Interviewer: What is the target, and where does the binder sit?

Designer: It is an integrase from Pseudomonadota, possibly just one domain. The binder, a nanobody, is modelled against a mostly helical site with hydrophobic side chains flanked by charged ones. All structures and binding effects here are computed, and none is an experimental measurement.

Interviewer: The target sequence is: MVLNEVFGLLKSIGAVRSESEFSKDWLGRSECYLRSLRFVGTEPSISTIAVCASKLQHYGKRMCATHEHEYLGKRFLSLAEQCHAYINSTAEQTWMASL

The starting nanobody, numbered sequentially along its chain, is: QLQLVESGGGLVQAGGSMRLSCAASRNIFIASMGWHRQAPGKQRELVAKILLTLTEYADSVKGRFTISRDNTKNTVYLQMNSLKVEDTAVYYCAAEQGLGSPPYWGQGTQVTVSS

What happens with L52G?

Designer: Binder Leu52, in CDR2, rests against target Ala15, Tyr59, Met63 and Phe76. The variant ranks worse than the start, which remains the current lead. No reliable pose emerges, but removing the side chain probably leaves that hydrophobic patch unfilled.

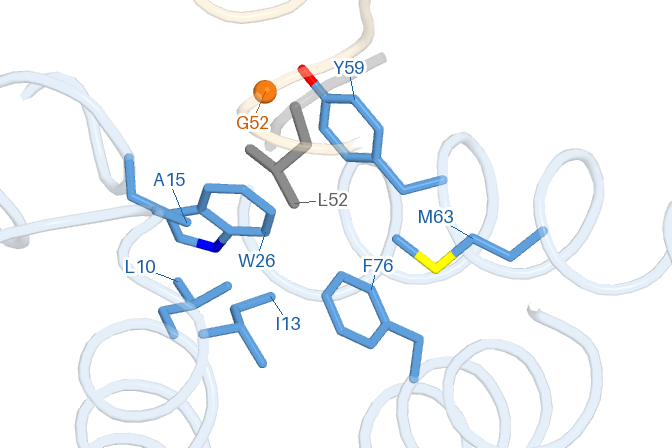
L52G laid onto the earlier pose, with the old side chain gray, the new residue orange and target residues, including Ala15, Tyr59, Met63 and Phe76, blue. Each close-up shows one of several predicted models, with close polar atoms joined by dashes; the text counts only contacts that most of the models share.

Interviewer: And E96H, in CDR3?

Designer: Binder Glu96 forms a salt bridge with target Arg62. The edit is a predicted loss. The pose is uncertain, though histidine lacks the negative charge that presumably suits the arginine.

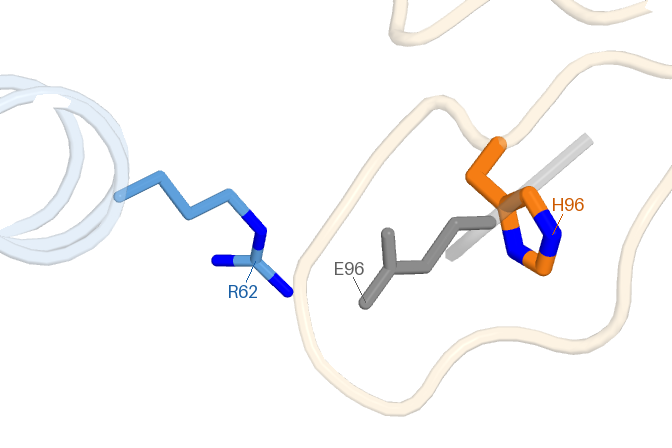
E96H beside target Arg62.

Interviewer: What about L51D?

Designer: Binder Leu51, in CDR2, lies against target Tyr59 and Arg62. This variant is a poorer predicted binder, with no dependable placement. An acid near arginine might look attractive, but this position seems to need nonpolar contact with the tyrosine ring and the arginine's carbon chain.

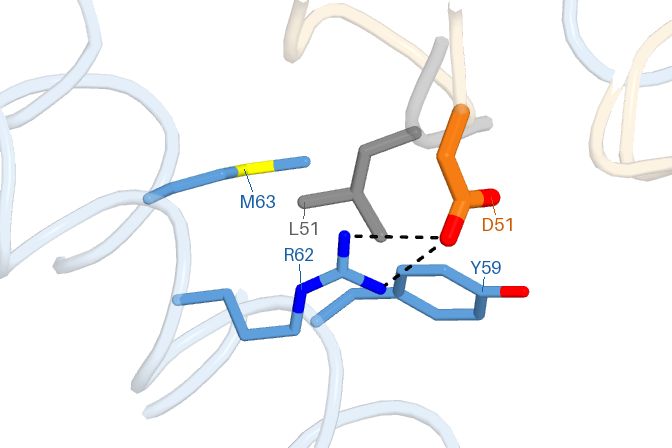
L51D with target Tyr59, Arg62 and Met63.

Interviewer: How do I30V and T53S fare together?

Designer: Binder Ile30, in CDR1, touches target Lys55 and has a backbone hydrogen bond with Tyr59. Binder Thr53 hydrogen-bonds to the backbone of target Ile13 and contacts Gly14 and Ala15. The variant ranks about level, so neither edit is kept. Ser53 preserves those contacts, suggesting the hydroxyl matters more than the methyl. Val30 leans on target Tyr59 and has a backbone hydrogen bond with His58. Elsewhere, binder Phe29 leaves target Trp26, and binder Glu56 nears the like-charged target Glu68.

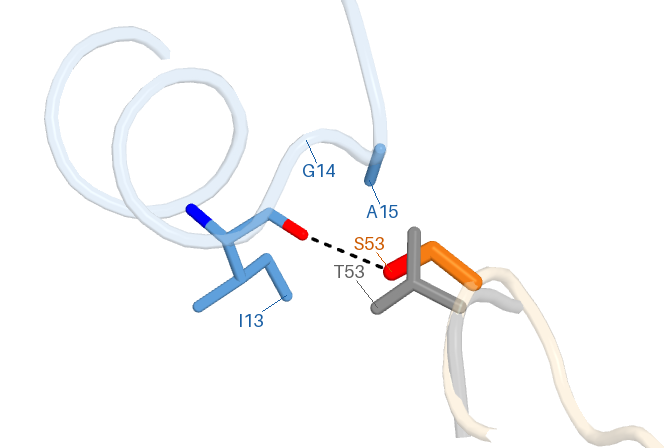
T53S with target Ile13, Gly14 and Ala15.

Interviewer: What does E96D do?

Designer: It shortens the binder acid paired with target Arg62. The edit is predicted to be tolerated, without displacing the current lead. Asp96 keeps the salt bridge and adds a backbone hydrogen bond with that arginine, while binder Ile30 loses touch with target Lys55. Taken with E96H, this suggests charge matters more than length.

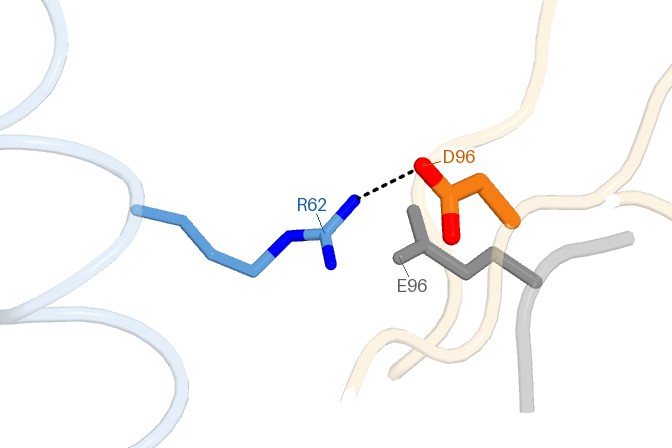
E96D beside target Arg62.

Interviewer: And L51A?

Designer: This trims the binder leucine lying on target Tyr59 and Arg62. It ranks worse, and its pose is unresolved. Alanine is nonpolar but probably too short to cover that surface.

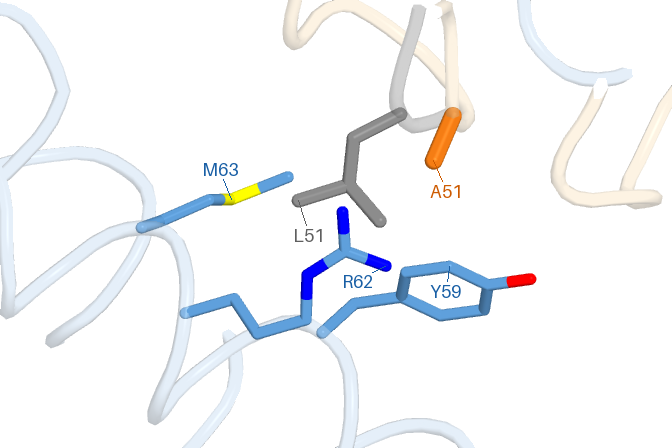
L51A with target Tyr59, Arg62 and Met63.

Interviewer: What about F29M with E56T?

Designer: Binder Phe29 contacts target Asp25 and Trp26, while binder Glu56 has no consistent partner. The pair is a predicted gain and becomes the current lead. Met29 has a backbone hydrogen bond with target Tyr59, and Thr56 touches and hydrogen-bonds to target Glu68. Binder Ile30 loses its contact with target Lys55. Replacing an acid near a target glutamate may relieve repulsion, and flexible methionine may let CDR1 settle, but neither edit can be credited alone.

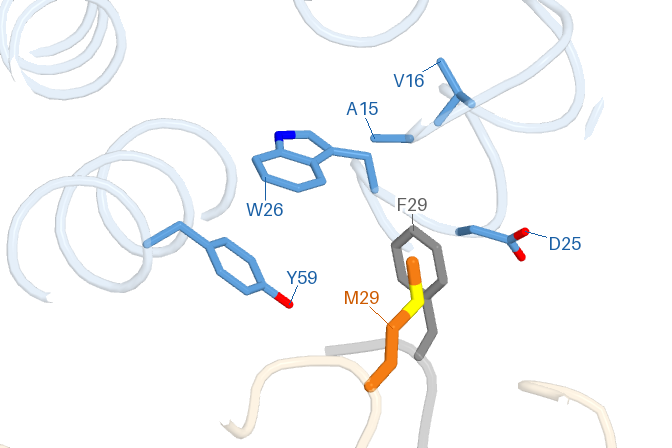
F29M with target Ala15, Val16, Asp25, Trp26 and Tyr59.

Interviewer: How does L51F with L54F compare?

Designer: In the current lead, binder Leu51 meets target Tyr59, Arg62 and Met63, and binder Leu54 meets target Met63, His69 and Leu72. The variant ranks far worse and cannot be placed reliably. The rings may crowd the interface, though this pair cannot show which is responsible.

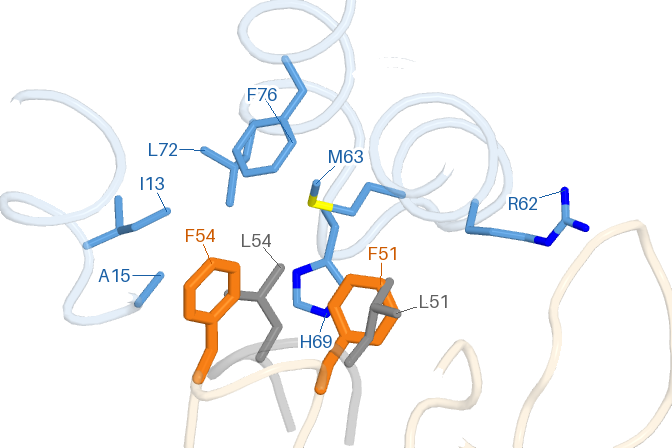
L51F and L54F amid target residues including Arg62, Met63, His69 and Leu72.

Interviewer: What happens with I30D?

Designer: Binder Ile30 has backbone hydrogen bonds with target His58 and Tyr59, and rests on that tyrosine. Predicted binding is essentially unchanged, so the current lead stands. Asp30 keeps the bond with target His58 and hydrogen-bonds to Tyr59, perhaps an even trade of nonpolar for polar contact.

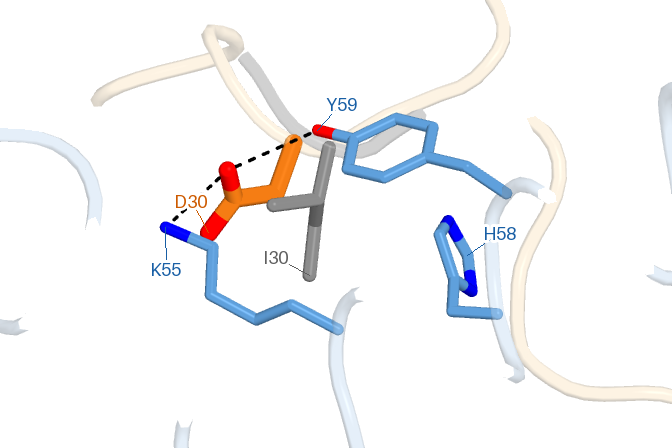
I30D with target Lys55, His58 and Tyr59.

Interviewer: And L51N?

Designer: It replaces the binder leucine covering target Tyr59, Arg62 and Met63. The predicted loss is large, and no trustworthy pose results. Asparagine is branched like leucine but polar, so hydrophobic character appears to matter.

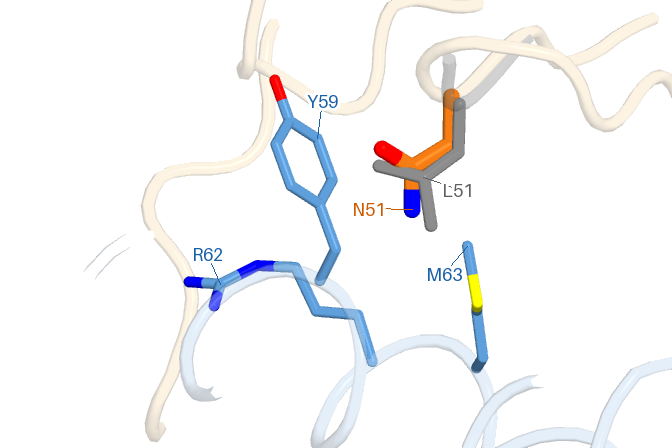
L51N laid onto the earlier pose, with target Tyr59, Arg62 and Met63.

Interviewer: What does L54F do alone?

Designer: Binder Leu54 nestles among target Met63, His69 and Leu72. The edit is predicted to be severely damaging by itself. Its contacts are uncertain, but a rigid ring may not fit where leucine does.

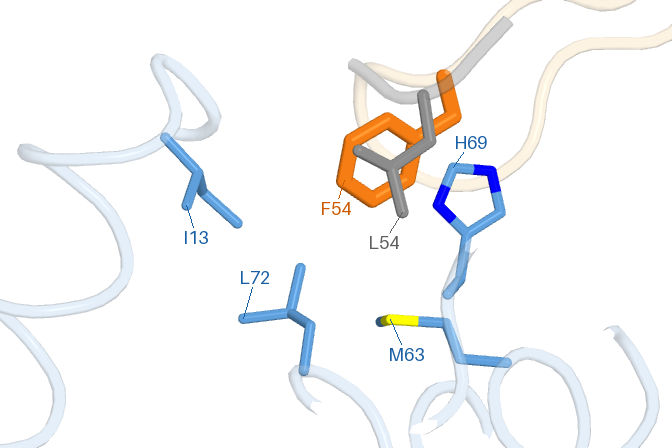
L54F with target Ile13, Met63, His69 and Leu72.

Interviewer: How about G98A with L99E?

Designer: In the binder's CDR3, Gly98 just grazes target Arg62, and Leu99 brushes target Lys61, Arg62 and Ala65. The variant ranks about the same and is not carried forward. Both new residues only skim that arginine, which may be why little changes.

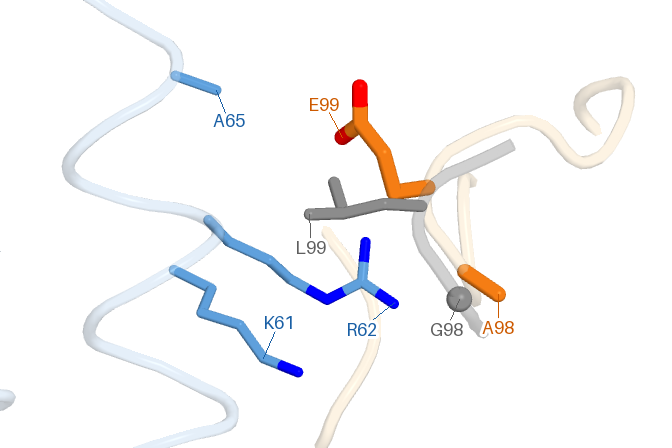
G98A and L99E with target Lys61, Arg62 and Ala65.

Interviewer: And G98E?

Designer: Binder Gly98 again starts with only marginal contact to target Arg62. This is a far better predicted binder and becomes the current lead. Glu98 still hardly reaches the arginine. Binder Thr55 gains a backbone hydrogen bond with target His69, and binder Ile30 stops resting on target Tyr59. Attraction to the nearby positive charge or a shift in the loops might help, but the contacts do not explain so large an effect.

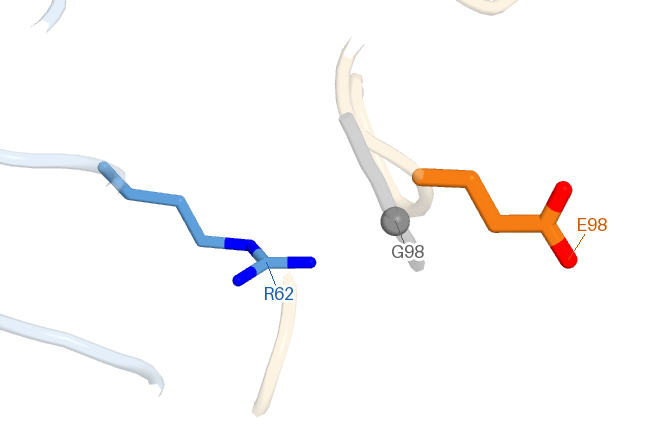
G98E beside target Arg62.

Interviewer: What does L51F do alone?

Designer: Binder Leu51 still sits on target Tyr59, Arg62 and Met63. The variant ranks far worse, without a settled pose. Phenylalanine is hydrophobic too, so its size or shape is the likely problem.

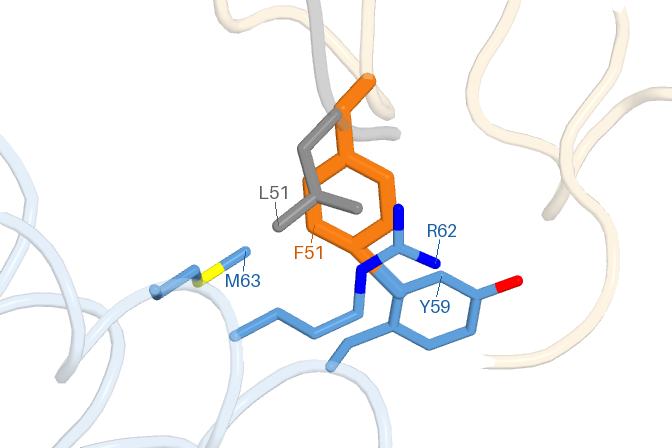
L51F with target Tyr59, Arg62 and Met63.

Interviewer: What about L51W with L99V?

Designer: Binder Leu51 has those same partners, and binder Leu99 now lies against target Lys61 and Arg62. The pair brings a large predicted loss and no credible pose. An oversized tryptophan would agree with the phenylalanine result, but the valine may contribute too.

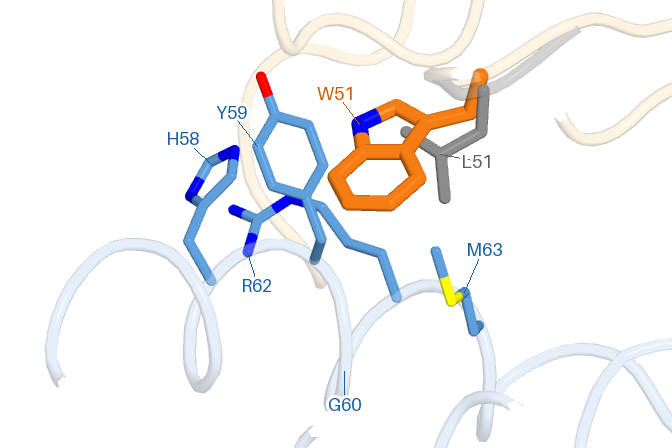
L51W laid onto the earlier pose, with target residues including Tyr59, Arg62 and Met63.

Interviewer: And L99W?

Designer: It enlarges the binder leucine beside target Lys61 and Arg62. The result is a much poorer predicted binder. Trp99 contacts target Arg62 and Ala65 but not Lys61, and binder Leu52 loses a contact it has with target Trp26 in the current lead. The bulky ring may shift the nanobody enough to disturb CDR2.

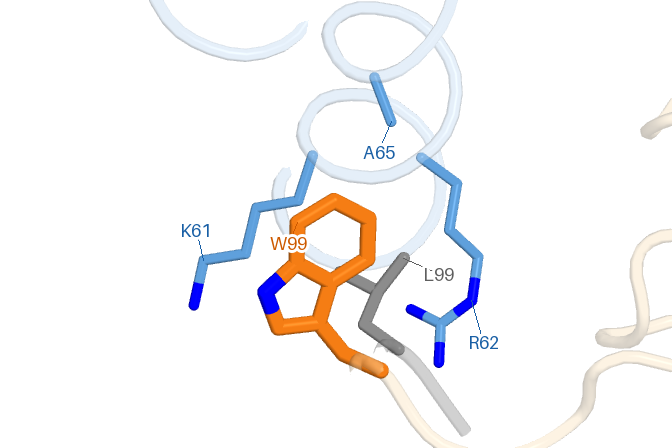
L99W with target Lys61, Arg62 and Ala65.

Interviewer: What does I30D do on the current lead?

Designer: Here binder Ile30 has just its backbone hydrogen bond with target His58. The edit is predicted to be advantageous and is kept. Asp30 retains that bond, while binder Leu52 loses contact with target Met63, so the contacts offer no clear explanation. The same edit is neutral without G98E. Possibly isoleucine is cheaper to replace once it no longer rests on target Tyr59.

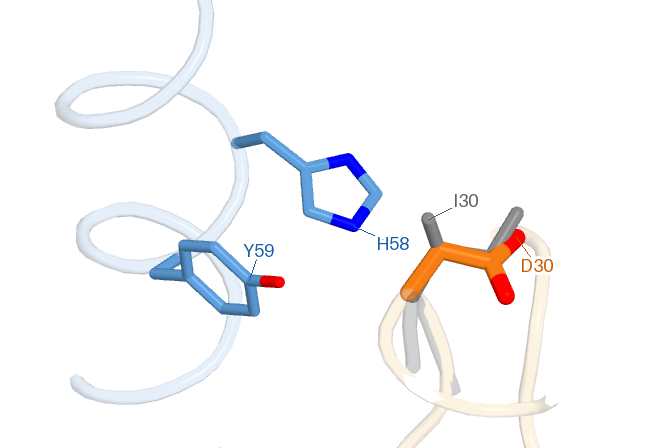
I30D with target His58 and Tyr59.

Interviewer: Which design ranks best overall?

Designer: The one carrying F29M, I30D, E56T and G98E. It ranks far better than the start, and its interface is predicted with confidence. Its sequence is: QLQLVESGGGLVQAGGSMRLSCAASRNIMDASMGWHRQAPGKQRELVAKILLTLTTYADSVKGRFTISRDNTKNTVYLQMNSLKVEDTAVYYCAAEQELGSPPYWGQGTQVTVSS

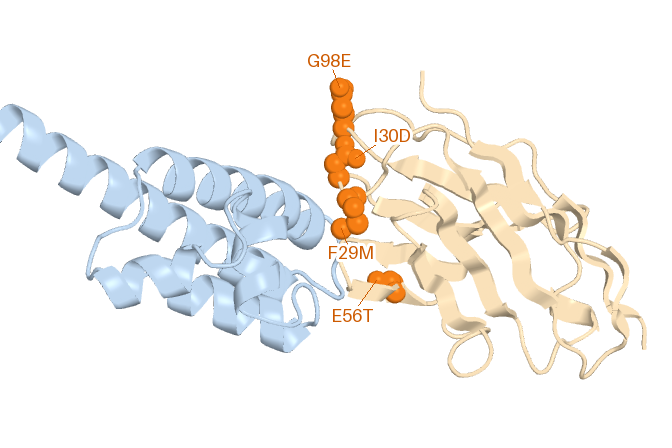
The whole final complex, with the target pale blue, the binder pale orange and the side chains that differ from the start as orange spheres.

Interviewer: So what does this target want from a binder?

Designer: The predictions favor a closely fitted hydrophobic core in CDR2. Binder Leu51 covers target Tyr59, Arg62 and Met63, and the smaller, polar, acidic and aromatic replacements tried all rank worse. Binder Leu52 meets target Ala15, Trp26, Tyr59 and Phe76, while binder Leu54 fits against target Met63, His69 and Leu72.

Around that core, they favor hydrogen bonds. A small hydroxyl side chain at binder position 53 reaches the backbone of target Ile13, and in the best design binder Thr55 and Thr56 both bond with target His69. Binder Met29, Asp30 and Gln97 have backbone hydrogen bonds with target Tyr59, His58 and Arg62, respectively.

They also favor acids at particular binder positions: glutamate at 98, aspartate at 30 once Glu98 is present, and either acid over histidine at 96, although that salt bridge is not among the best design's contacts. They argue against replacing binder Leu51, stripping the side chain from position 52, or putting bulky aromatic rings at 54 or 99.